# Fitting a nanobody to MJ0287

The starting design is a nanobody that rests its binding loops against the helices of MJ0287, an uncharacterized protein from Methanocaldococcus jannaschii. All structures and binding effects here are inferred by computation rather than measured.

Target sequence: MRIPPPLSNNKNRNRRYKRSQFEVIFEILHIIKEGEQIKTRIMYAANLDWRNFSKYIDFLISNGFIKKNKEKFELTELGKKLYSSLYELFEIMNSKP

Starting design: QVQLVETGGGLVQPGGSLRLSCTASGFTFKDYNMNWVRQAPGKGLEWLSGIKGISGRIYYADSVKGRFTISRDNAKNTLYLQMNSLQPDDTAVYFCARDRRILSIGELVYWGQGTQVTVSS

The two are predicted to dock like this:
Amino acid sequence: MRIPPPLSNNKNRNRRYKRSQFEVIFEILHIIKEGEQIKTRIMYAANLDWRNFSKYIDFLISNGFIKKNKEKFELTELGKKLYSSLYELFEIMNSKP
Amino acid sequence: QVQLVETGGGLVQPGGSLRLSCTASGFTFKDYNMNWVRQAPGKGLEWLSGIKGISGRIYYADSVKGRFTISRDNAKNTLYLQMNSLQPDDTAVYFCARDRRILSIGELVYWGQGTQVTVSS
Repeated sequence: MRIPPPLSNNKNRNRRYKRSQFEVIFEILHIIKEGEQIKTRIMYAANLDWRNFSKYIDFLISNGFIKKNKEKFELTELGKKLYSSLYELFEIMNSKP
Repeated sequence: QVQLVETGGGLVQPGGSLRLSCTASGFTFKDYNMNWVRQAPGKGLEWLSGIKGISGRIYYADSVKGRFTISRDNAKNTLYLQMNSLQPDDTAVYFCARDRRILSIGELVYWGQGTQVTVSS
């Protein structure tokens, strides 16, 4: 049985960065789009603490991008549109010149 | 569940070539950043190459630039590493790894079992 290798290399160990709010929103929407509906599983997948996760979820619900039904989260039609727009944005921003 | 399976390792002579494959399942392969990492005997992990999911942008470690080529076939959920001009110090276990999040870089959480590459006369 192999022991899993460590998670990072030198390039990433020497760098600190924080995600922008749009990056975090996009990643949460993506996780839900992939079918993860349970709060704690979404939070883990998004690598967020509870306080920050709650703020993003509250924002997303309040603006109608996601909905909560019996503790399960789903994208609304507006949330799917936001996801698609952010996907295109990040595709453009990371394109080769 | 996320699953990554590497194939294509083996014994090859110095100067030879080898192509590794990594078949992925349990996630939307096309959207995630994918990586090749190796571990030589008695040494630590060395990141070799990555390819972004959304943009397709490709990165190489200096140690393998010009000799190794990363690619992906999103229709087959398969990541590739073409290795040319192999030398004995390329002997290692080669791992396929996925980044944790769709936009993360270098947060390698999901790993395959690895495939052995041995370069020897």

Numbering runs sequentially along each chain, without an antibody scheme. In CDR3, R101 forms a salt bridge with target E27, while I102 and L103 lie against target F26 and its neighbours. CDR1 meets target H30, E34 and Y87. In CDR2, I54 touches target F26, Y87 and E91, and K52 hydrogen-bonds to target N94. The framework meets the target's N-terminal loop.

Each candidate edits the reference, meaning the best design so far, and is compared with it.

## 1. K30R

Problem: Is binding preserved in the K30R candidate?

Solution: Yes, it is predicted to be essentially preserved. In CDR1, K30 only grazes target Y87, and arginine finds no lasting partner. The pose shifts, but exchanging these positive side chains appears to matter little. The starting design remains the reference.

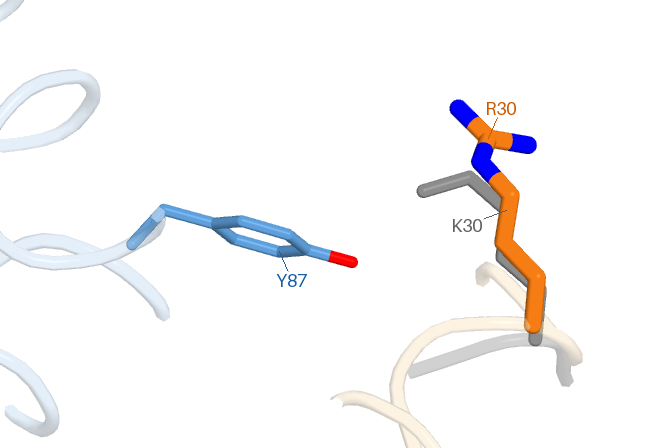
K30R beside target Y87, with the old side chain gray, the new one orange and target residues blue. Only one of the repeated predictions is pictured each time, with dashes for its possible hydrogen bonds; a bond that most other predictions lack is treated as absent in the text.

## 2. R101L

Problem: Does R101L make the nanobody bind better?

Solution: No, it is predicted to bind worse. Besides pairing with target E27, R101 lies against target R19 and A46. Leucine cannot form a salt bridge, a plausible cause, although the candidate has no reliable pose to inspect. R101 stays.

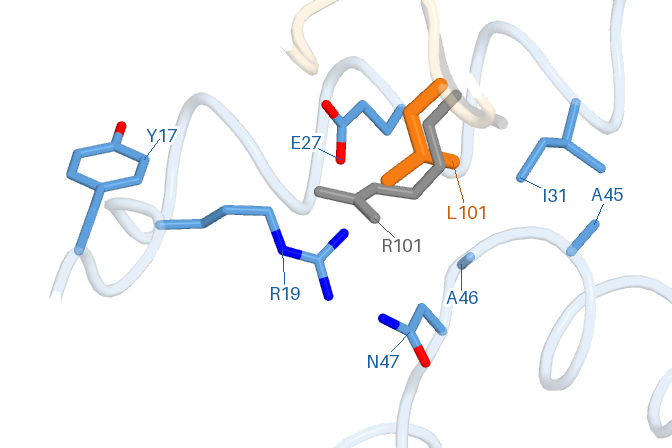
R101L among target residues including R19, E27 and A46.

## 3. I102Y

Problem: Would swapping the reference for the I102Y candidate improve binding?

Solution: No, a large setback is predicted. In CDR3, I102 fits against target F26, E27 and H30. Tyrosine's ring may be too bulky for this helical surface, but its placement is uncertain. The edit is dropped.

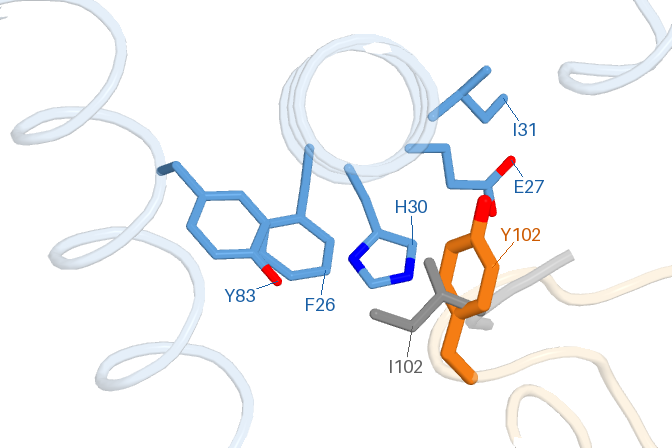
I102Y with target F26, E27, H30, I31 and Y83.

## 4. R101W

Problem: What consequence does R101W have for binding?

Solution: Predicted binding becomes much weaker, and no dependable pose emerges. Tryptophan replaces the flexible, charged partner of target E27 with a rigid, neutral ring system, so size alone seems no substitute. The reference stands.

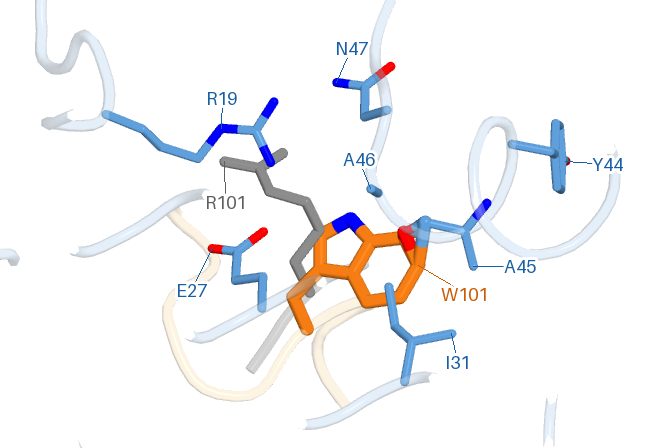
R101W with target residues including R19, E27 and Y44.

## 5. R101P

Problem: Is the R101P candidate worse at binding than the reference?

Solution: Yes, it is predicted to be far worse. Proline removes the charge facing target E27 and restricts the backbone, which may distort CDR3. The pose is too uncertain to confirm this, and the edit is discarded.

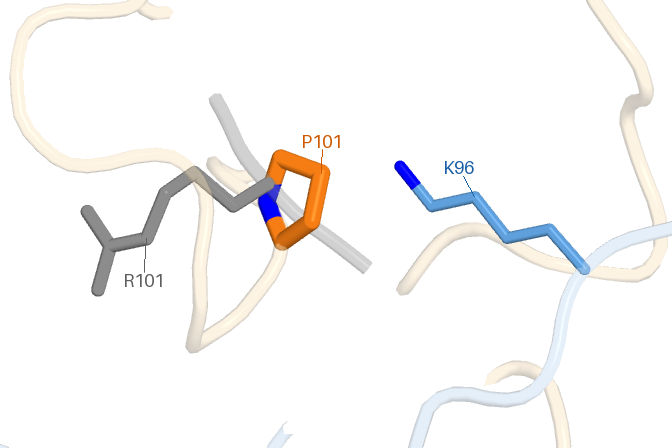
R101P with target K96, the old binder overlaid on the new pose.

## 6. I102V+I105L

Problem: Does I102V+I105L turn this into a better or a worse binder?

Solution: A better binder, by prediction. The smaller V102 keeps target F26 and H30 but leaves E27. Further along CDR3, I105 brushes target N12, whereas L105 brushes target P5 and Y17.

The pose shifts: binder D31 replaces Y32 in hydrogen-bonding to target H30, and binder R100 gains a hydrogen bond to target N47. The loop may sit more comfortably, though neither edit can be credited alone. Both enter the reference.

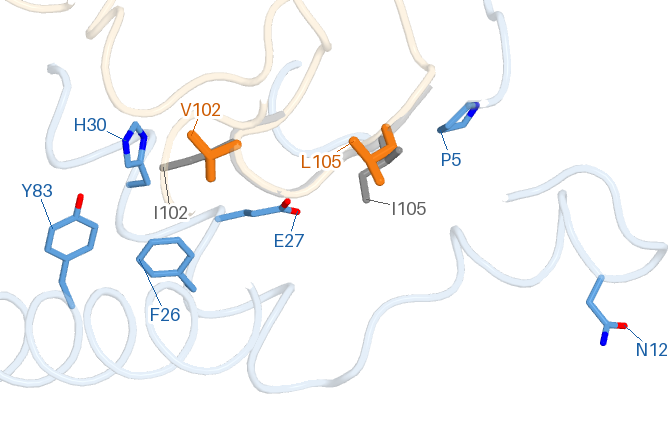
I102V+I105L with target residues including P5, N12, F26 and H30.

## 7. D99A

Problem: Is binding preserved in the D99A candidate?

Solution: Preserved and greatly improved, the prediction says. Neither residue at this CDR3 position holds a contact with the target, yet neighbouring R100 now rests on target A45, and R101 on target N47. Removing a negative charge may free these arginines or reshape their loop; direct contacts do not explain the gain. D99A is carried forward.

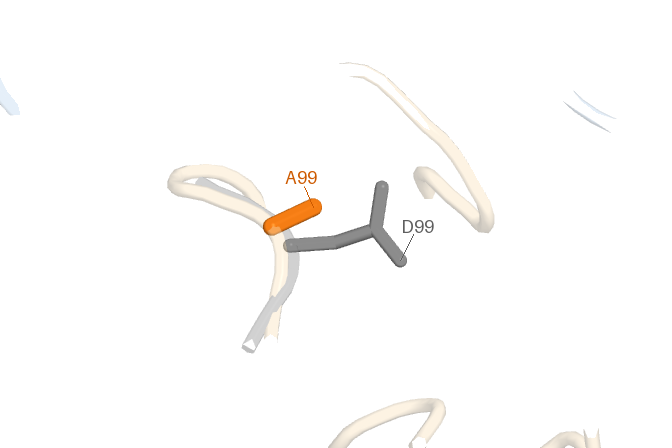
D99A, with no target residue near enough to draw.

## 8. S55G

Problem: Does S55G make the nanobody bind better?

Solution: Yes, predicted binding goes up. In CDR2, S55 touches target N94 and hydrogen-bonds to its backbone, while glycine only skims that region. Binder K52 now contacts and hydrogen-bonds to target N94, although CDR1 loses some contacts with target E34. Glycine's flexibility may let the loop settle more favorably. This candidate becomes the reference.

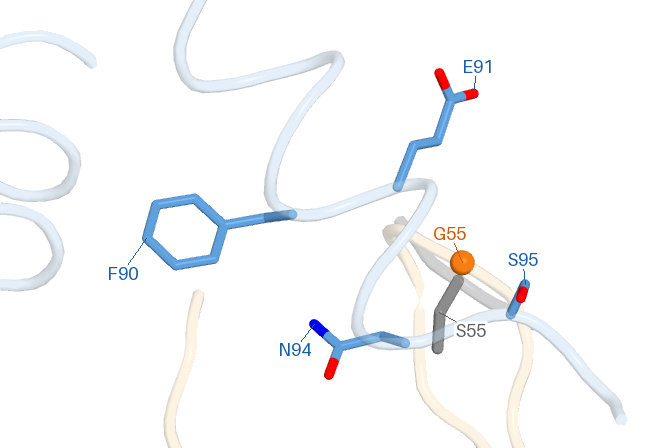
S55G with target F90, E91, N94 and S95.

## 9. D31Y+I54M

Problem: Would replacing the reference with the D31Y+I54M candidate improve binding?

Solution: No, the computed result is a large setback. D31 hydrogen-bonds to target H30 and Y87; tyrosine still touches both but bonds to target K33 instead. Methionine keeps I54's contacts with target F26, Y87 and E91 but loses F90. Either the lost hydrogen bonds or the reduced hydrophobic packing could contribute. Neither edit is kept.

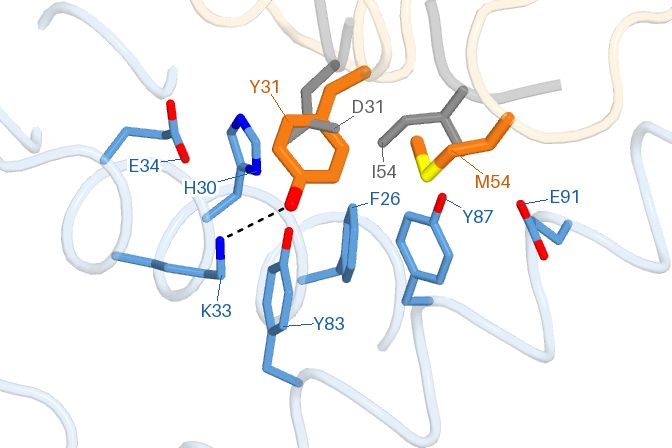
D31Y+I54M with target residues including F26, H30, K33 and Y87.

## 10. T28R

Problem: What does T28R do to binding?

Solution: Modelled binding becomes weaker. In CDR1, T28 hydrogen-bonds to target E34. Arginine merely lies against that glutamate, forming no salt bridge despite the opposite charge. Binder Y32 regains a hydrogen bond to target E34, apparently without making up the loss. T28 stays.

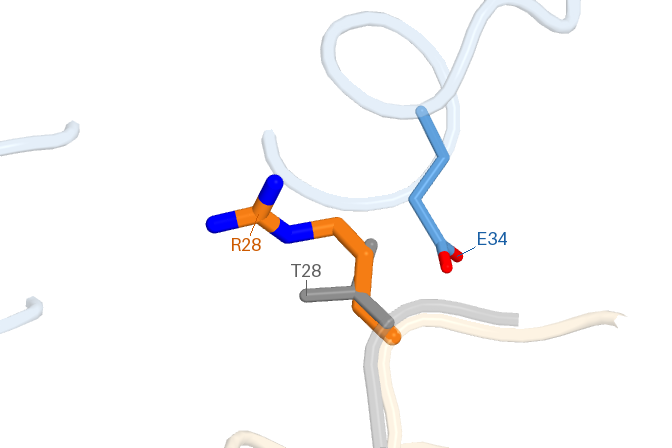
T28R beside target E34.

## 11. G55K+G106L

Problem: Is the G55K+G106L candidate worse at binding than the reference?

Solution: Yes, far worse in the prediction. G55 lightly touches target E91 and N94 through K96, while G106 in CDR3 has no stable partner. Either glycine may provide room or backbone freedom, but the candidate cannot be placed reliably and the effects cannot be separated. Both glycines remain.

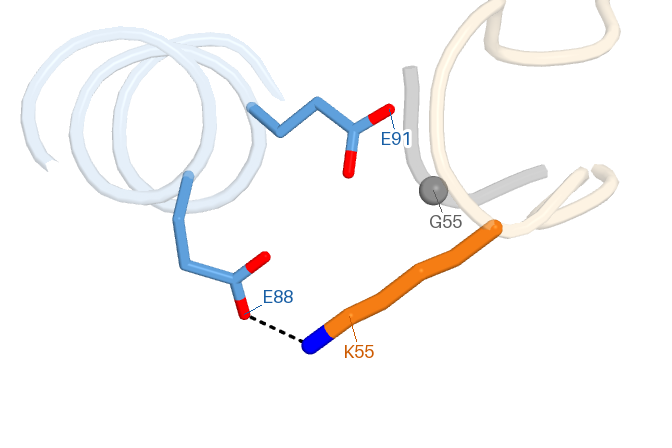
G55K with target E88 and E91, the old binder overlaid on the new pose.

## 12. I54L

Problem: Would you judge that I54L gives a better or a worse binder?

Solution: Probably a worse one, as modelled. Both isomers contact target F26, Y87, F90 and E91, so those contacts offer no explanation. Nearby, the backbone hydrogen bond from binder G56 to target N94 gives way to one from binder G55 to target K96, suggesting that branching influences how CDR2 sits. I54 is retained.

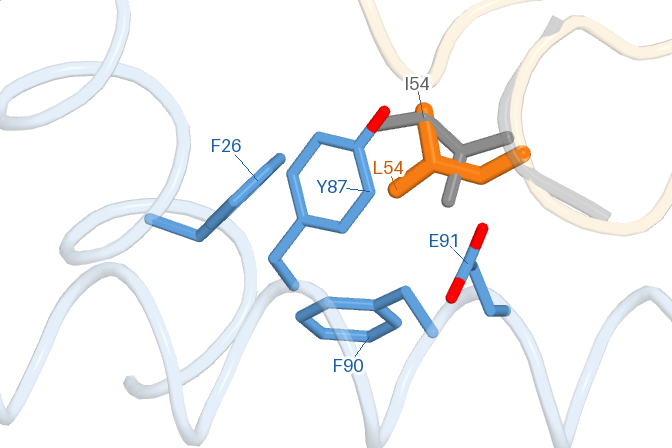
I54L with target F26, Y87, F90 and E91.

## 13. R101A

Problem: Is binding preserved in the R101A candidate?

Solution: No, it is predicted to be reduced. Alanine scarcely reaches target E27 and A45, giving up arginine's salt bridge and its packing against target R19, A46 and N47. Those interactions seem to outweigh any repulsion from the positive target R19, consistent with every replacement tried here. The reference stands.

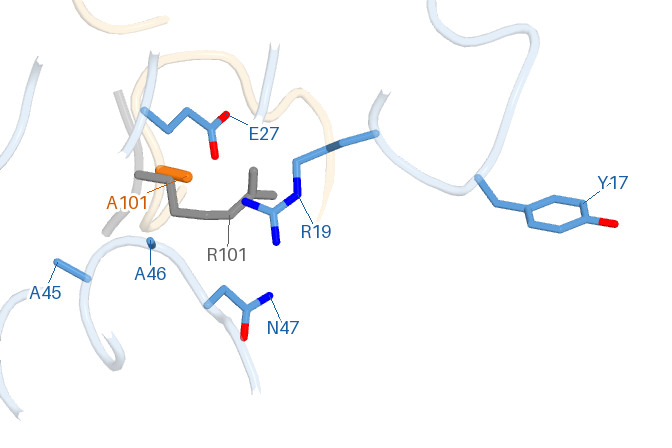
R101A with target residues including R19, E27, A45 and N47.

## 14. D31Q

Problem: Does D31Q help the nanobody bind?

Solution: No, it is expected to bind worse. Glutamine removes a negative charge near target E34 and still touches target H30 and Y87, but hydrogen-bonds to neither. Tyrosine also loses these bonds, suggesting that aspartate's short carboxylate suits the site. D31 stays.

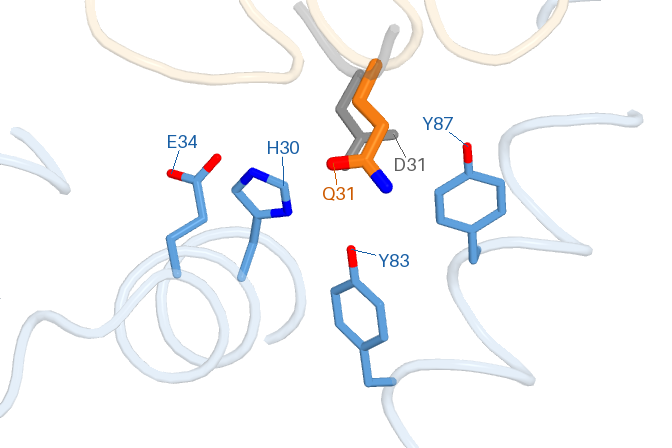
D31Q with target H30, E34, Y83 and Y87.

## 15. L103I

Problem: Would swapping the reference for the L103I candidate be an improvement?

Solution: No, it is a large predicted setback. Isoleucine keeps the contacts with target E23, F26, E27 and F90, including the backbone hydrogen bond to E27. However, binder R100 loses its packing against target Y44 and A45. Branching nearer the backbone may disturb CDR3, though the contacts do not fully explain so large an effect. L103 stays.

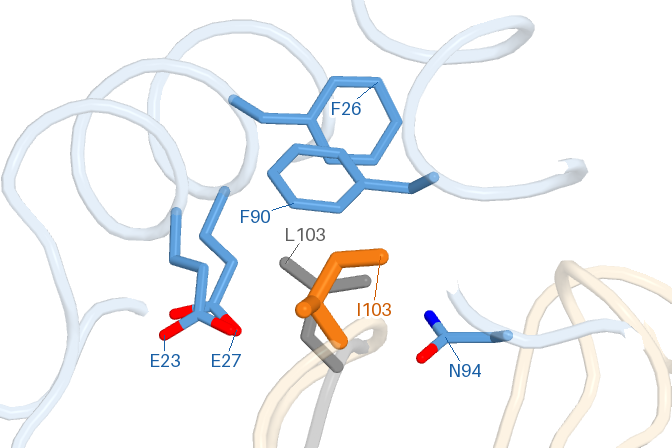
L103I with target E23, F26, E27, F90 and N94.

## What the target wants

The best design is S55G+D99A+I102V+I105L, predicted to bind far better than the start, with a confidently modelled interface.

Final design: QVQLVETGGGLVQPGGSLRLSCTASGFTFKDYNMNWVRQAPGKGLEWLSGIKGIGGRIYYADSVKGRFTISRDNAKNTLYLQMNSLQPDDTAVYFCARARRVLSLGELVYWGQGTQVTVSS

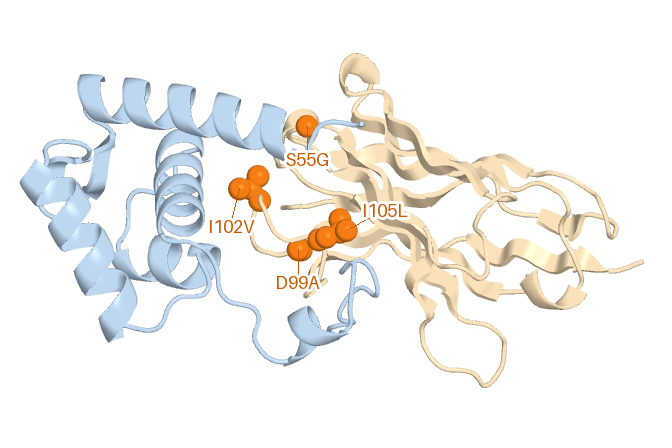
The final complex, with the target pale blue, the binder pale orange and side chains that differ from the start as orange spheres.

In CDR3, the predictions favor arginine at 101 to pair with target E27, a compact hydrophobic residue at 102 against target F26 and H30, and leucine at 103 against target F26 and F90. Alanine is strongly preferred to aspartate at binder position 99, apparently indirectly.

In the other loops, they favor short hydrogen-bonding side chains: T28 for target E34, and D31 for target H30 and Y87. CDR2 does best with glycine at 55 and probably isoleucine at 54, facing the target's aromatic patch.

On the binder, they argue against replacing R101, putting a bulky ring at 102, lengthening 28 or 31, or enlarging G55 and G106 together. Even exchanging leucine and isoleucine can weaken predicted binding while the residue keeps all its partners.